Side-chain chemistry between a nanobody and an archaeal MCM C-terminal domain

The target is the C-terminal domain of a minichromosome maintenance (MCM) protein from a Desulfurococcaceae archaeon, and the binder is a nanobody. The site poses a mixed chemical problem. Its helices offer nonpolar side chains, among them Leu22, Leu25, Ile26, Trp31, Val34, Leu55 and Ile59, and a nearby loop adds Ile64, Pro67 and Ile68. Charged residues are scattered around them: Glu3, Arg30, Glu33, Asp60, Glu65 and Lys66. A binder has to cover the greasy surface without leaving those charges badly matched. The structures and binding effects described here are all model predictions, not experimental findings.

Target sequence: MGELENFLSLRPQARARYLTILKLLINPLRWSEVRAGVSVKLKREVSDKQLTHYLKELIDYGLIEKPITST
Starting nanobody sequence: QVQLQESGGGLVQAGGSLRLSCAASGGTDSTNPIGWFRQAPGKEREFVAASSGRRGRTYYADSVRGRFTISRDNAKNTVYLEMNSLKPEDTAVYYCAATSEVSLAGRFPNSVDFWGQGTQVTVSS

This is the structural model for those sequences.
């Protein structure tokens, strides 16, 4: 059982959303591209706040890497 | 605005050791991954190692695993590459790198937005 399954087991109600994000990131993407892709894949409006929360949890757990923010 | 500055390169005998430093500033902090790449003459730039920002995870190319150690000093926003058991095939210009792309852990993105100047490492036989 890998780190991914440990992460998901603690968050069963959001499992599909996290897996969707991780599948999008098979190829690295800009932050804006992740946001766009998640909305398309989930076929519903995901609030910016919800998406930021999911990405932050993935970053904090160490499943994805936080990029440098450029202006 | 992001600036990366490598130091610590030089000449060393095979089997020897060297420590490279990458000082980061201008929009980076300890939560961002920093990677090391290298380029030997006539070859493509290749991934060497990366330090995850948040969890302190480290990633290594197979060719350097067990010989190189990456570490991070959060107070100085500096990443180090300790290179041991050096071989002539480690001879290259070493670059530190930062990215604006999101990636899965265990990978450093191929699209690098910010490179340092590079520091030459030469390993004599």
């Amino acid at each position: 059982m890998g780190e991914l399954e440990n992460f998901l087991s603690l968050r069963p109600q959001a499992r599909a959303r996290y897996l969707t994000i991780l599948k999008l990131l098979i190829n690295p993407l800009r932050w804006s591209e992740v946001r766009a892709g998640v909305s398309v894949k989930l076929k519903r409006e995901v609030s910016d706040k919800q998406l930021t929360h999911y990405l932050k949890e993935l970053i904090d757990y160490g499943l994805i890497e936080k990029p440098i923010t450029s202006t | 605005q992001v600036q990366l500055q490598e130091s610590g390169g030089g000449l060393v005998q095979a089997g020897g050791s060297l420590r490279l430093s990458c000082a980061a500033s201008g929009g980076t902090d300890s939560t961002n991954p920093i990677g090391w790449f290298r380029q030997a003459p006539g070859k493509e730039r290749e991934f060497v190692a990366a330090s995850s920002g948040r969890r302190g995870r480290t990633y290594y190319a197979d060719s350097v695993r067990g010989r190189f150690t990456i570490s991070r000093d959060n107070a100085k926003n500096t990443v180090y590459l300790e290179m041991n058991s050096l071989k002539p095939e480690d001879t290259a210009v070493y670059y530190c790198a930062a990215t604006s792309e999101v990636s899965l852990a265990g990978r450093f993105p191929n699209s690098v937005d910010f490179w340092g100047q590079g520091t030459q490492v030469t390993v004599s036989s």

Residues are numbered sequentially along each chain, not by an antibody scheme. In the starting design, the binder's third loop (CDR3) did most of the work, with Val102 and Leu104 on the nonpolar helices and Asp113 in a salt bridge with target Arg30. Each mutant below was compared with the template, meaning the best design so far.

The first mutant carried p.Ala98Gly, at the start of CDR3. After this replacement, the binder was predicted to show parity in affinity with the template. Ala98 had packed against target Ile68, and Gly98, with no side chain, hardly met it. Binder Asp29 gained a salt bridge with target Lys66, while Val2 and Arg54 lost contacts. The small methyl group probably mattered little here. The template stayed unchanged.

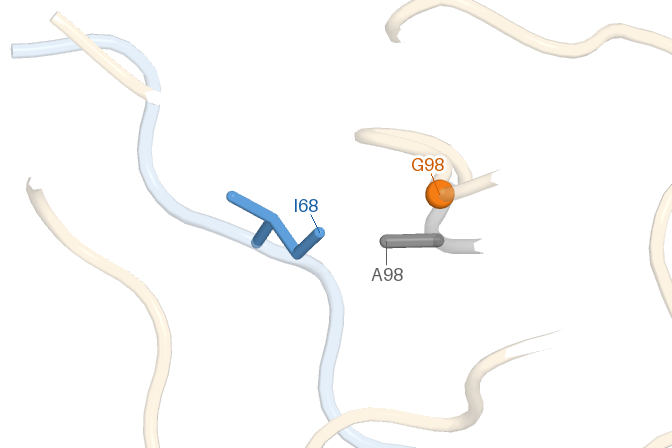
p.Ala98Gly beside target Ile68, with the old side chain in gray, the new one in orange and the target in blue. Dashes in these pictures mark polar contacts in a single prediction; the text counts only contacts that most of the models share.

The template was next altered by p.Val102Phe, in the middle of CDR3. Its predicted grip on the target was thereby greatly tightened. Val102 had packed on target Leu25, Trp31, Val34, Ile64 and Pro67. Phe102 kept Leu25, Trp31 and Pro67, reached Leu55, and gave up Val34 and Ile64; the backbone hydrogen bond with Leu29 remained. A larger nonpolar side chain probably suited this greasy surface better. This mutant became the template.

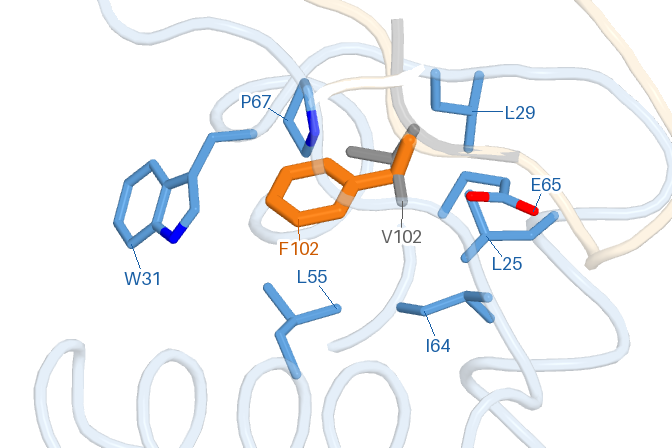
p.Val102Phe among target residues Leu25, Leu29, Trp31, Leu55, Ile64, Glu65 and Pro67.

Next came p.Glu101Trp, one position earlier in the loop. Predicted binding after this replacement was far worse than that of the template. Glu101 had packed on target Pro28 and Leu29, although its negative charge sat close to that of target Glu33. With Trp101 the model could not settle on a reliable placement of the binder, so there are no new contacts to interpret. Relieving the like charges did not rescue this bulky aromatic. The template was kept.

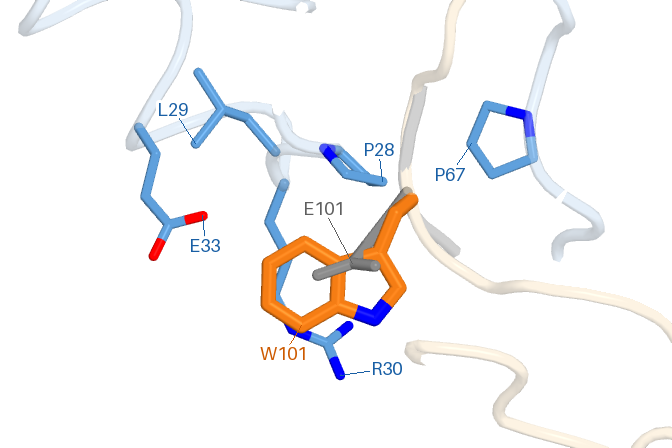
p.Glu101Trp near target residues Pro28, Leu29, Arg30, Glu33 and Pro67.

The following mutant carried p.Ser103Phe, also in CDR3. In this variant, the interaction with the target was predicted to be strengthened. Ser103 had packed on target Pro28; Phe103 packed on both Pro28 and Glu65, and the backbone hydrogen bond with Glu65 was retained. The backbone of binder Gly53 gained a hydrogen bond to Glu65, whereas Arg107 lost its bond to the backbone of Ile26. The larger nonpolar surface is a likely source of the gain. Phe103 was carried forward.

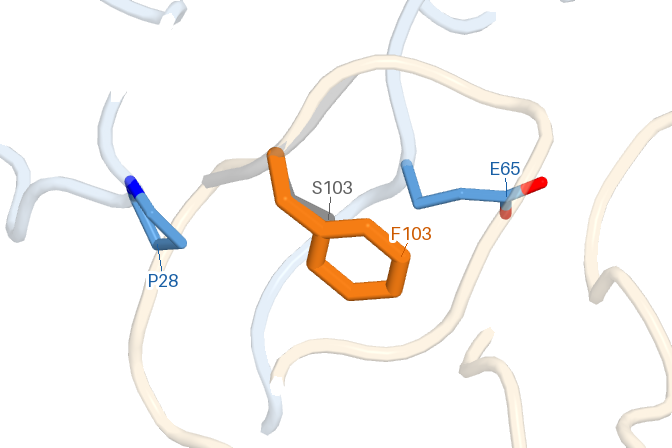
p.Ser103Phe against target Pro28 and Glu65.

In CDR1, the replacement was p.Pro33Ala. After it, the binder was predicted to show a gain in affinity over the template. Both Pro33 and the smaller Ala33 packed on target Glu65, so the direct contact hardly explains the result. Binder Asp29 again formed a salt bridge with target Lys66, a sensible pairing of opposite charges, but the same bridge had brought no gain alongside Gly98. The cause therefore stays open. Ala33 joined the template.

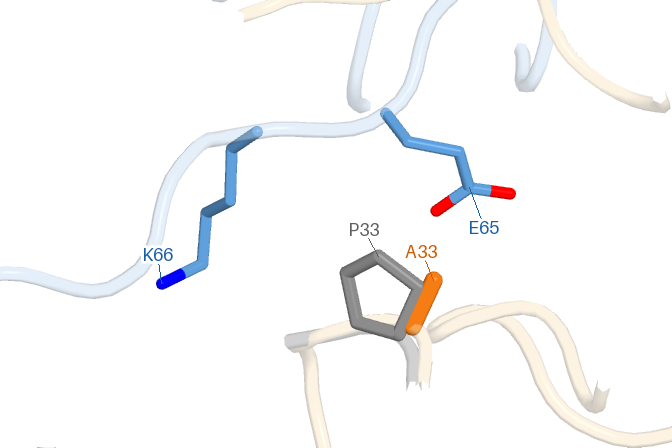
p.Pro33Ala near target Glu65 and Lys66.

Two positions were then altered together, by p.Ser52Asn/p.Pro109Asp, in CDR2 and CDR3. The binder's predicted grip was thereby greatly loosened. Asn52 kept the hydrogen bond Ser52 had made to target Glu65 and also packed on it. Asp109, however, had no lasting contact, where Pro109 had packed on target Pro28. Ser111 picked up packing on Pro28, and the Gly53 backbone bond to Glu65 was lost. Exchanging a nonpolar residue for a charged one may have hurt, but the pair was never separated, so neither replacement can be blamed alone. The template stood.

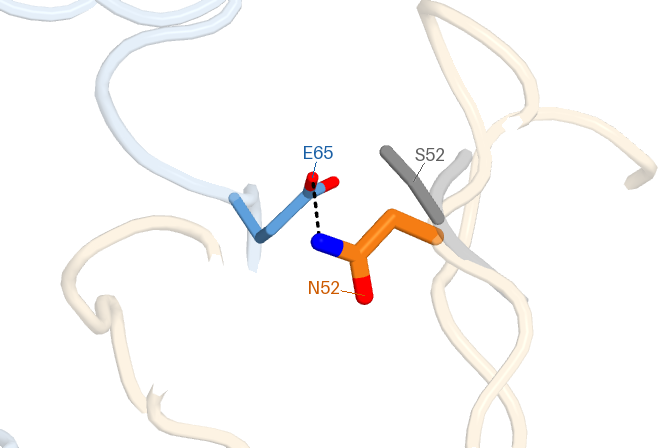
p.Ser52Asn, one of the two replacements in this mutant, beside target Glu65.

The next mutant tested p.Phe103Tyr. Its predicted binding was worse than that of the template. Tyr103 kept every listed contact of Phe103: packing on target Pro28 and Glu65, and the backbone hydrogen bond with Glu65. The contacts thus do not account for the loss. The one chemical difference is the added hydroxyl, which may be poorly accommodated here. Phe103 was retained.

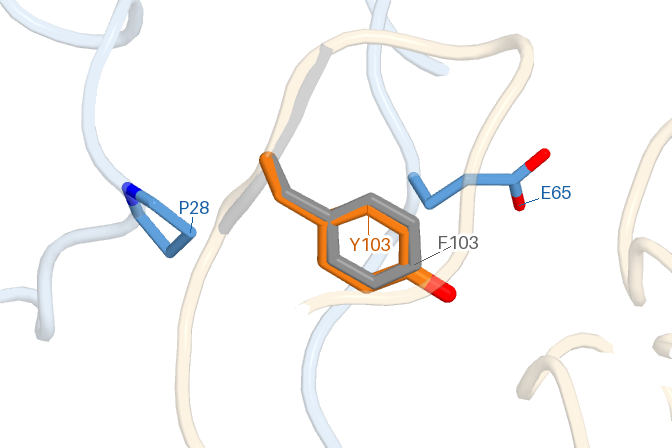
p.Phe103Tyr against target Pro28 and Glu65.

Attention moved to p.Ser100Phe, near the start of CDR3. In this variant, the interaction with the target was predicted to be preserved, at about the template's level. Ser100 had made only slight contact with target Arg30, Pro67 and Ile68, while Phe100 packed on Arg30 and Ile68. The backbone of Gly27 gained a hydrogen bond to Thr69, but Ser52 lost its bond to Glu65. The new packing and the lost polar contact may have offset each other. The template did not change.

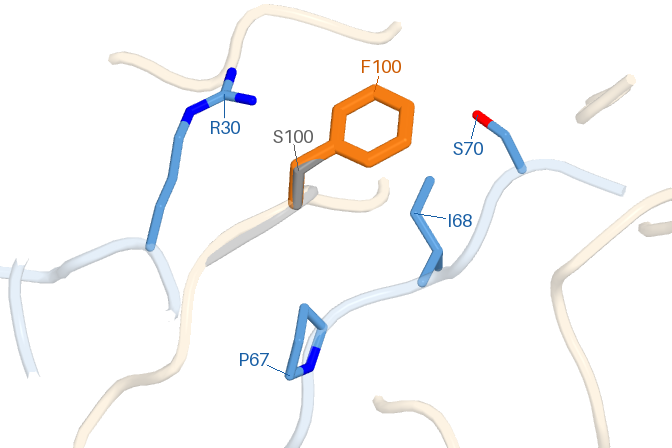
p.Ser100Phe near target residues Arg30, Pro67, Ile68 and Ser70.

Position 102 was revisited with p.Phe102Val. After this replacement, the binder was predicted to show a large loss in affinity relative to the template. Phe102 had by now packed on target Leu25, Arg30, Trp31, Leu55, Ile59 and Pro67. Val102 gave up Arg30, Leu55 and Ile59 and touched Val34 and Ile64 instead, with the backbone bond to Leu29 intact. The shorter side chain probably covered too little of the nonpolar surface. Phe102 stayed.

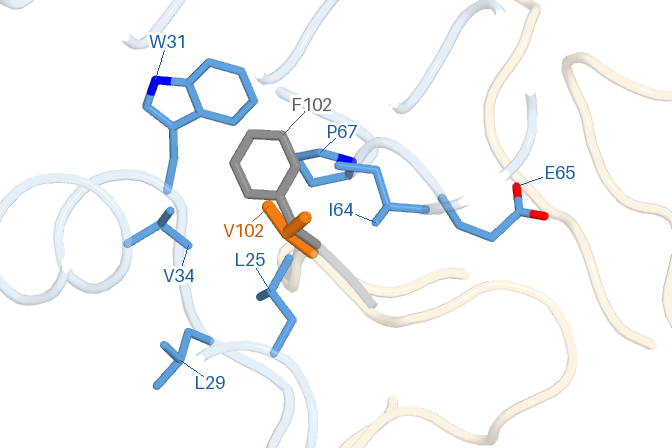
p.Phe102Val among target residues Leu25, Leu29, Trp31, Val34, Ile64, Glu65 and Pro67.

The template was then altered by p.Phe103Arg. Its predicted grip was thereby loosened. Arg103 still packed on target Pro28 and Glu65 and kept the backbone bond. Elsewhere, Gly106, Asn110 and Ser111 gained contacts, while the CDR1 residues Thr28, Thr31 and Asn32 lost theirs with Ile68 and Lys66. A positive charge near Glu65 might look attractive, yet it apparently did not make up for the lost aromatic ring and the disturbed CDR1. Phe103 remained.

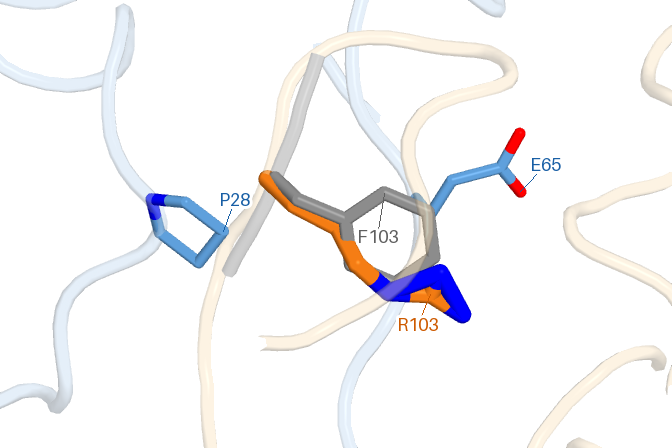
p.Phe103Arg against target Pro28 and Glu65.

A further mutant carried p.Phe102Met. Its predicted binding was on par with that of the template. Met102 packed on target Trp31, Val34, Leu55 and Pro67 and kept the backbone bond with Leu29, although it lost Leu25, Arg30 and Ile59. Unlike Val, Met is long enough to reach Leu55, which suggests that length and nonpolar character count for more here than an aromatic ring. With no gain, Phe102 was kept.

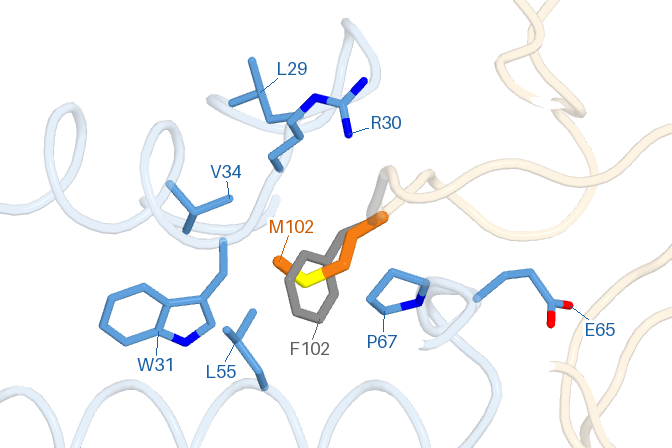
p.Phe102Met among target residues Leu29, Arg30, Trp31, Val34, Leu55, Glu65 and Pro67.

Next, CDR1 and CDR3 were changed together by p.Thr28Ile/p.Ser100Phe. In this variant, the interaction with the target was predicted to be strengthened. Ile28 packed on target Ile68, as Thr28 had, and Phe100 packed on Arg30, Ile68 and Ser70. Gly27 again gained its backbone bond to Thr69, while the Asp29 salt bridge and the Ser52 hydrogen bond were lost. Phe100 alone had only matched the template, so Ile28 may have helped, by itself or in combination; it was not tested separately. Both replacements were carried forward.

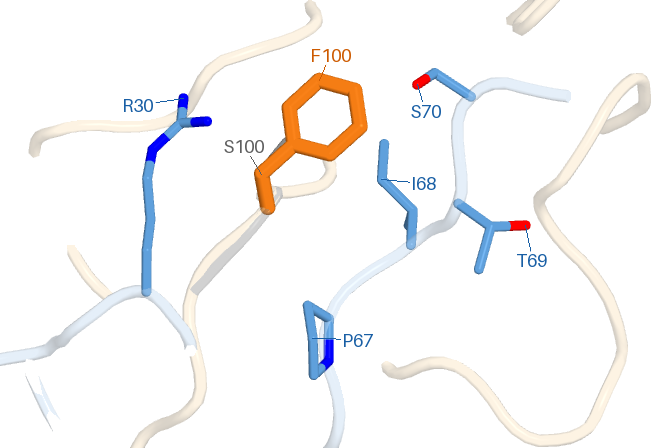
p.Ser100Phe, one of the two replacements in this mutant, near target residues Arg30, Pro67, Ile68, Thr69 and Ser70.

On this new template, p.Phe103Arg was tried again. After it, the binder was predicted to show a large loss in affinity. Arg103 once more kept the packing on target Pro28 and Glu65 and the backbone bond. Asp29, Ser52 and Asn110 gained polar contacts, but Arg54 lost its packing on Ile59 and Phe100 lost Arg30. Extra polar contacts evidently did not compensate in the model for replacing a nonpolar ring with a charge. The template held.

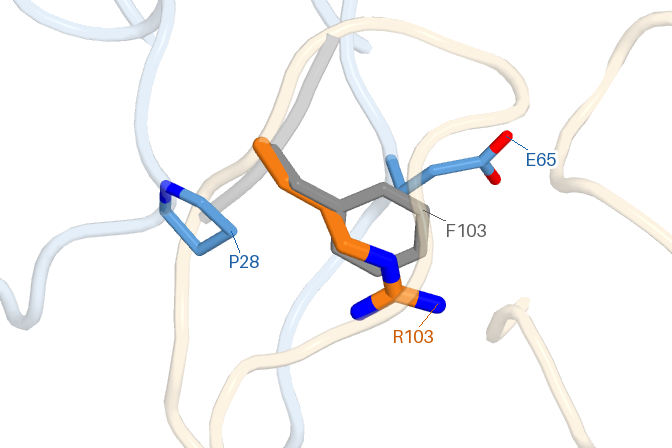
p.Phe103Arg, on the newer template, against target Pro28 and Glu65.

The binder was next altered by p.Phe100Tyr. Its predicted grip on the target was thereby kept about as it was. Tyr100 packed on the same target residues as Phe100, namely Arg30, Ile68 and Ser70, and the Arg57 side chain gained a hydrogen bond to the backbone of Gly62. The extra hydroxyl seems to be tolerated here, in contrast to position 103. Phe100 was kept.

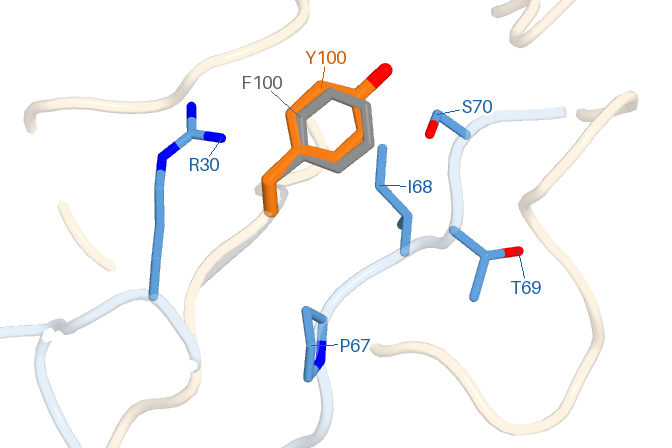
p.Phe100Tyr near target residues Arg30, Pro67, Ile68, Thr69 and Ser70.

The replacement p.Phe103Tyr was also repeated on the newer template. Predicted binding was again worse than that of the template. Tyr103 preserved the packing on target Pro28 and Glu65 and the backbone bond, while Arg54 lost its contact with Ile59. The repeated loss supports the idea that a hydroxyl is unwelcome at this position, though the contacts do not show why. Phe103 stayed in place.

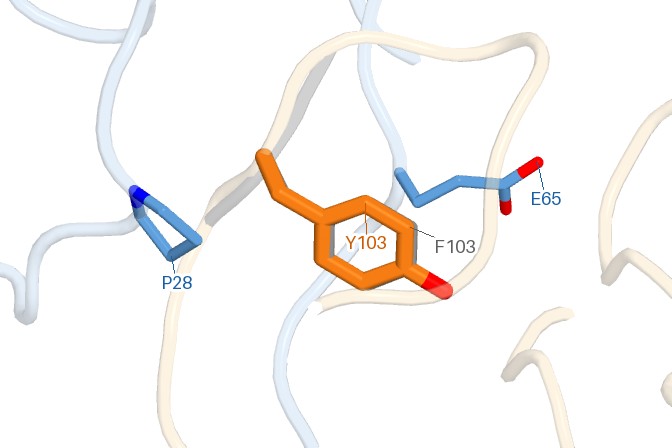
p.Phe103Tyr, on the newer template, against target Pro28 and Glu65.

Another mutant carried p.Phe114Leu, at the end of CDR3. In this variant, the interaction with the target was predicted to be preserved, at about the same level. Phe114 had only grazed target Ile68, whereas Leu114 packed on it; meanwhile Leu104 lost its contact with Ile26. One small nonpolar contact was perhaps traded for another. The template was unchanged.

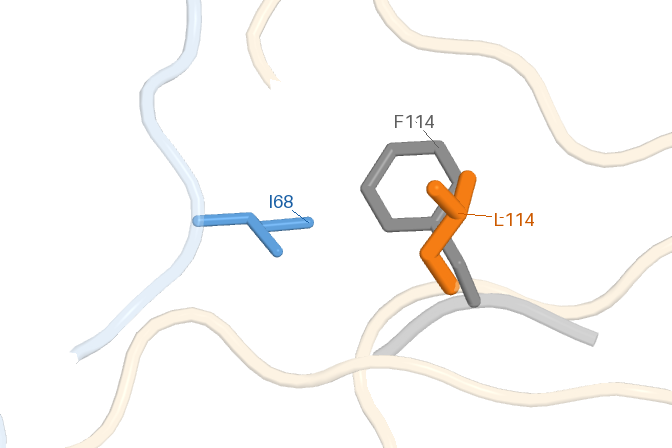
p.Phe114Leu beside target Ile68.

The best design overall was therefore the template carrying p.Thr28Ile/p.Pro33Ala/p.Ser100Phe/p.Val102Phe/p.Ser103Phe, with predicted binding far better than that of the starting nanobody.

Final nanobody sequence: QVQLQESGGGLVQAGGSLRLSCAASGGIDSTNAIGWFRQAPGKEREFVAASSGRRGRTYYADSVRGRFTISRDNAKNTVYLEMNSLKPEDTAVYYCAATFEFFLAGRFPNSVDFWGQGTQVTVSS

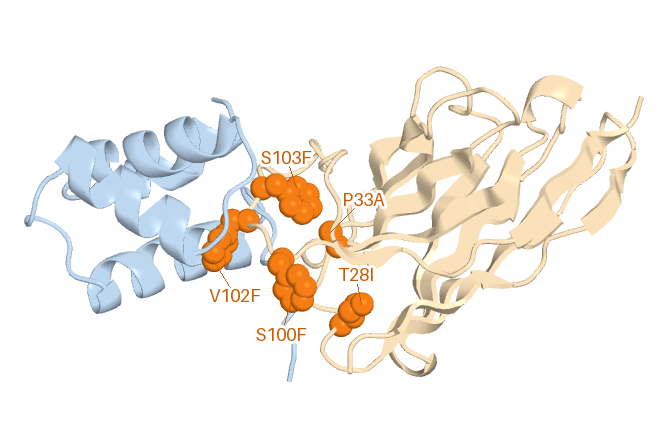
The whole final complex, with the target in pale blue, the binder in pale orange and the side chains that differ from the start as orange spheres.

The predictions favor a binder that fills this site's nonpolar surface from CDR3. Position 102 carries much of the interface and wants a long nonpolar side chain: Phe and Met were level, and Val was far worse. Position 103 favors Phe, with Ser, Tyr and Arg all predicted to be weaker, so polar or charged groups are best avoided there. Position 100 accepts Ser, Phe or Tyr when changed alone. Ile28 with Phe100 was favorable as a pair, but the share of each is unresolved. Ala33 was preferred to Pro33 for reasons the contacts leave unclear. At position 101, Glu is better kept than replaced by Trp, and the combination of Asn52 with Asp109 should be avoided. Positions 98 and 114 tolerated the changes tried. Around this core, the final model keeps polar partners for the target's charges: Arg57 with Glu3, Arg54 with Asp60, and Asp113 with Arg30. None of these three was varied, so their individual worth remains untested.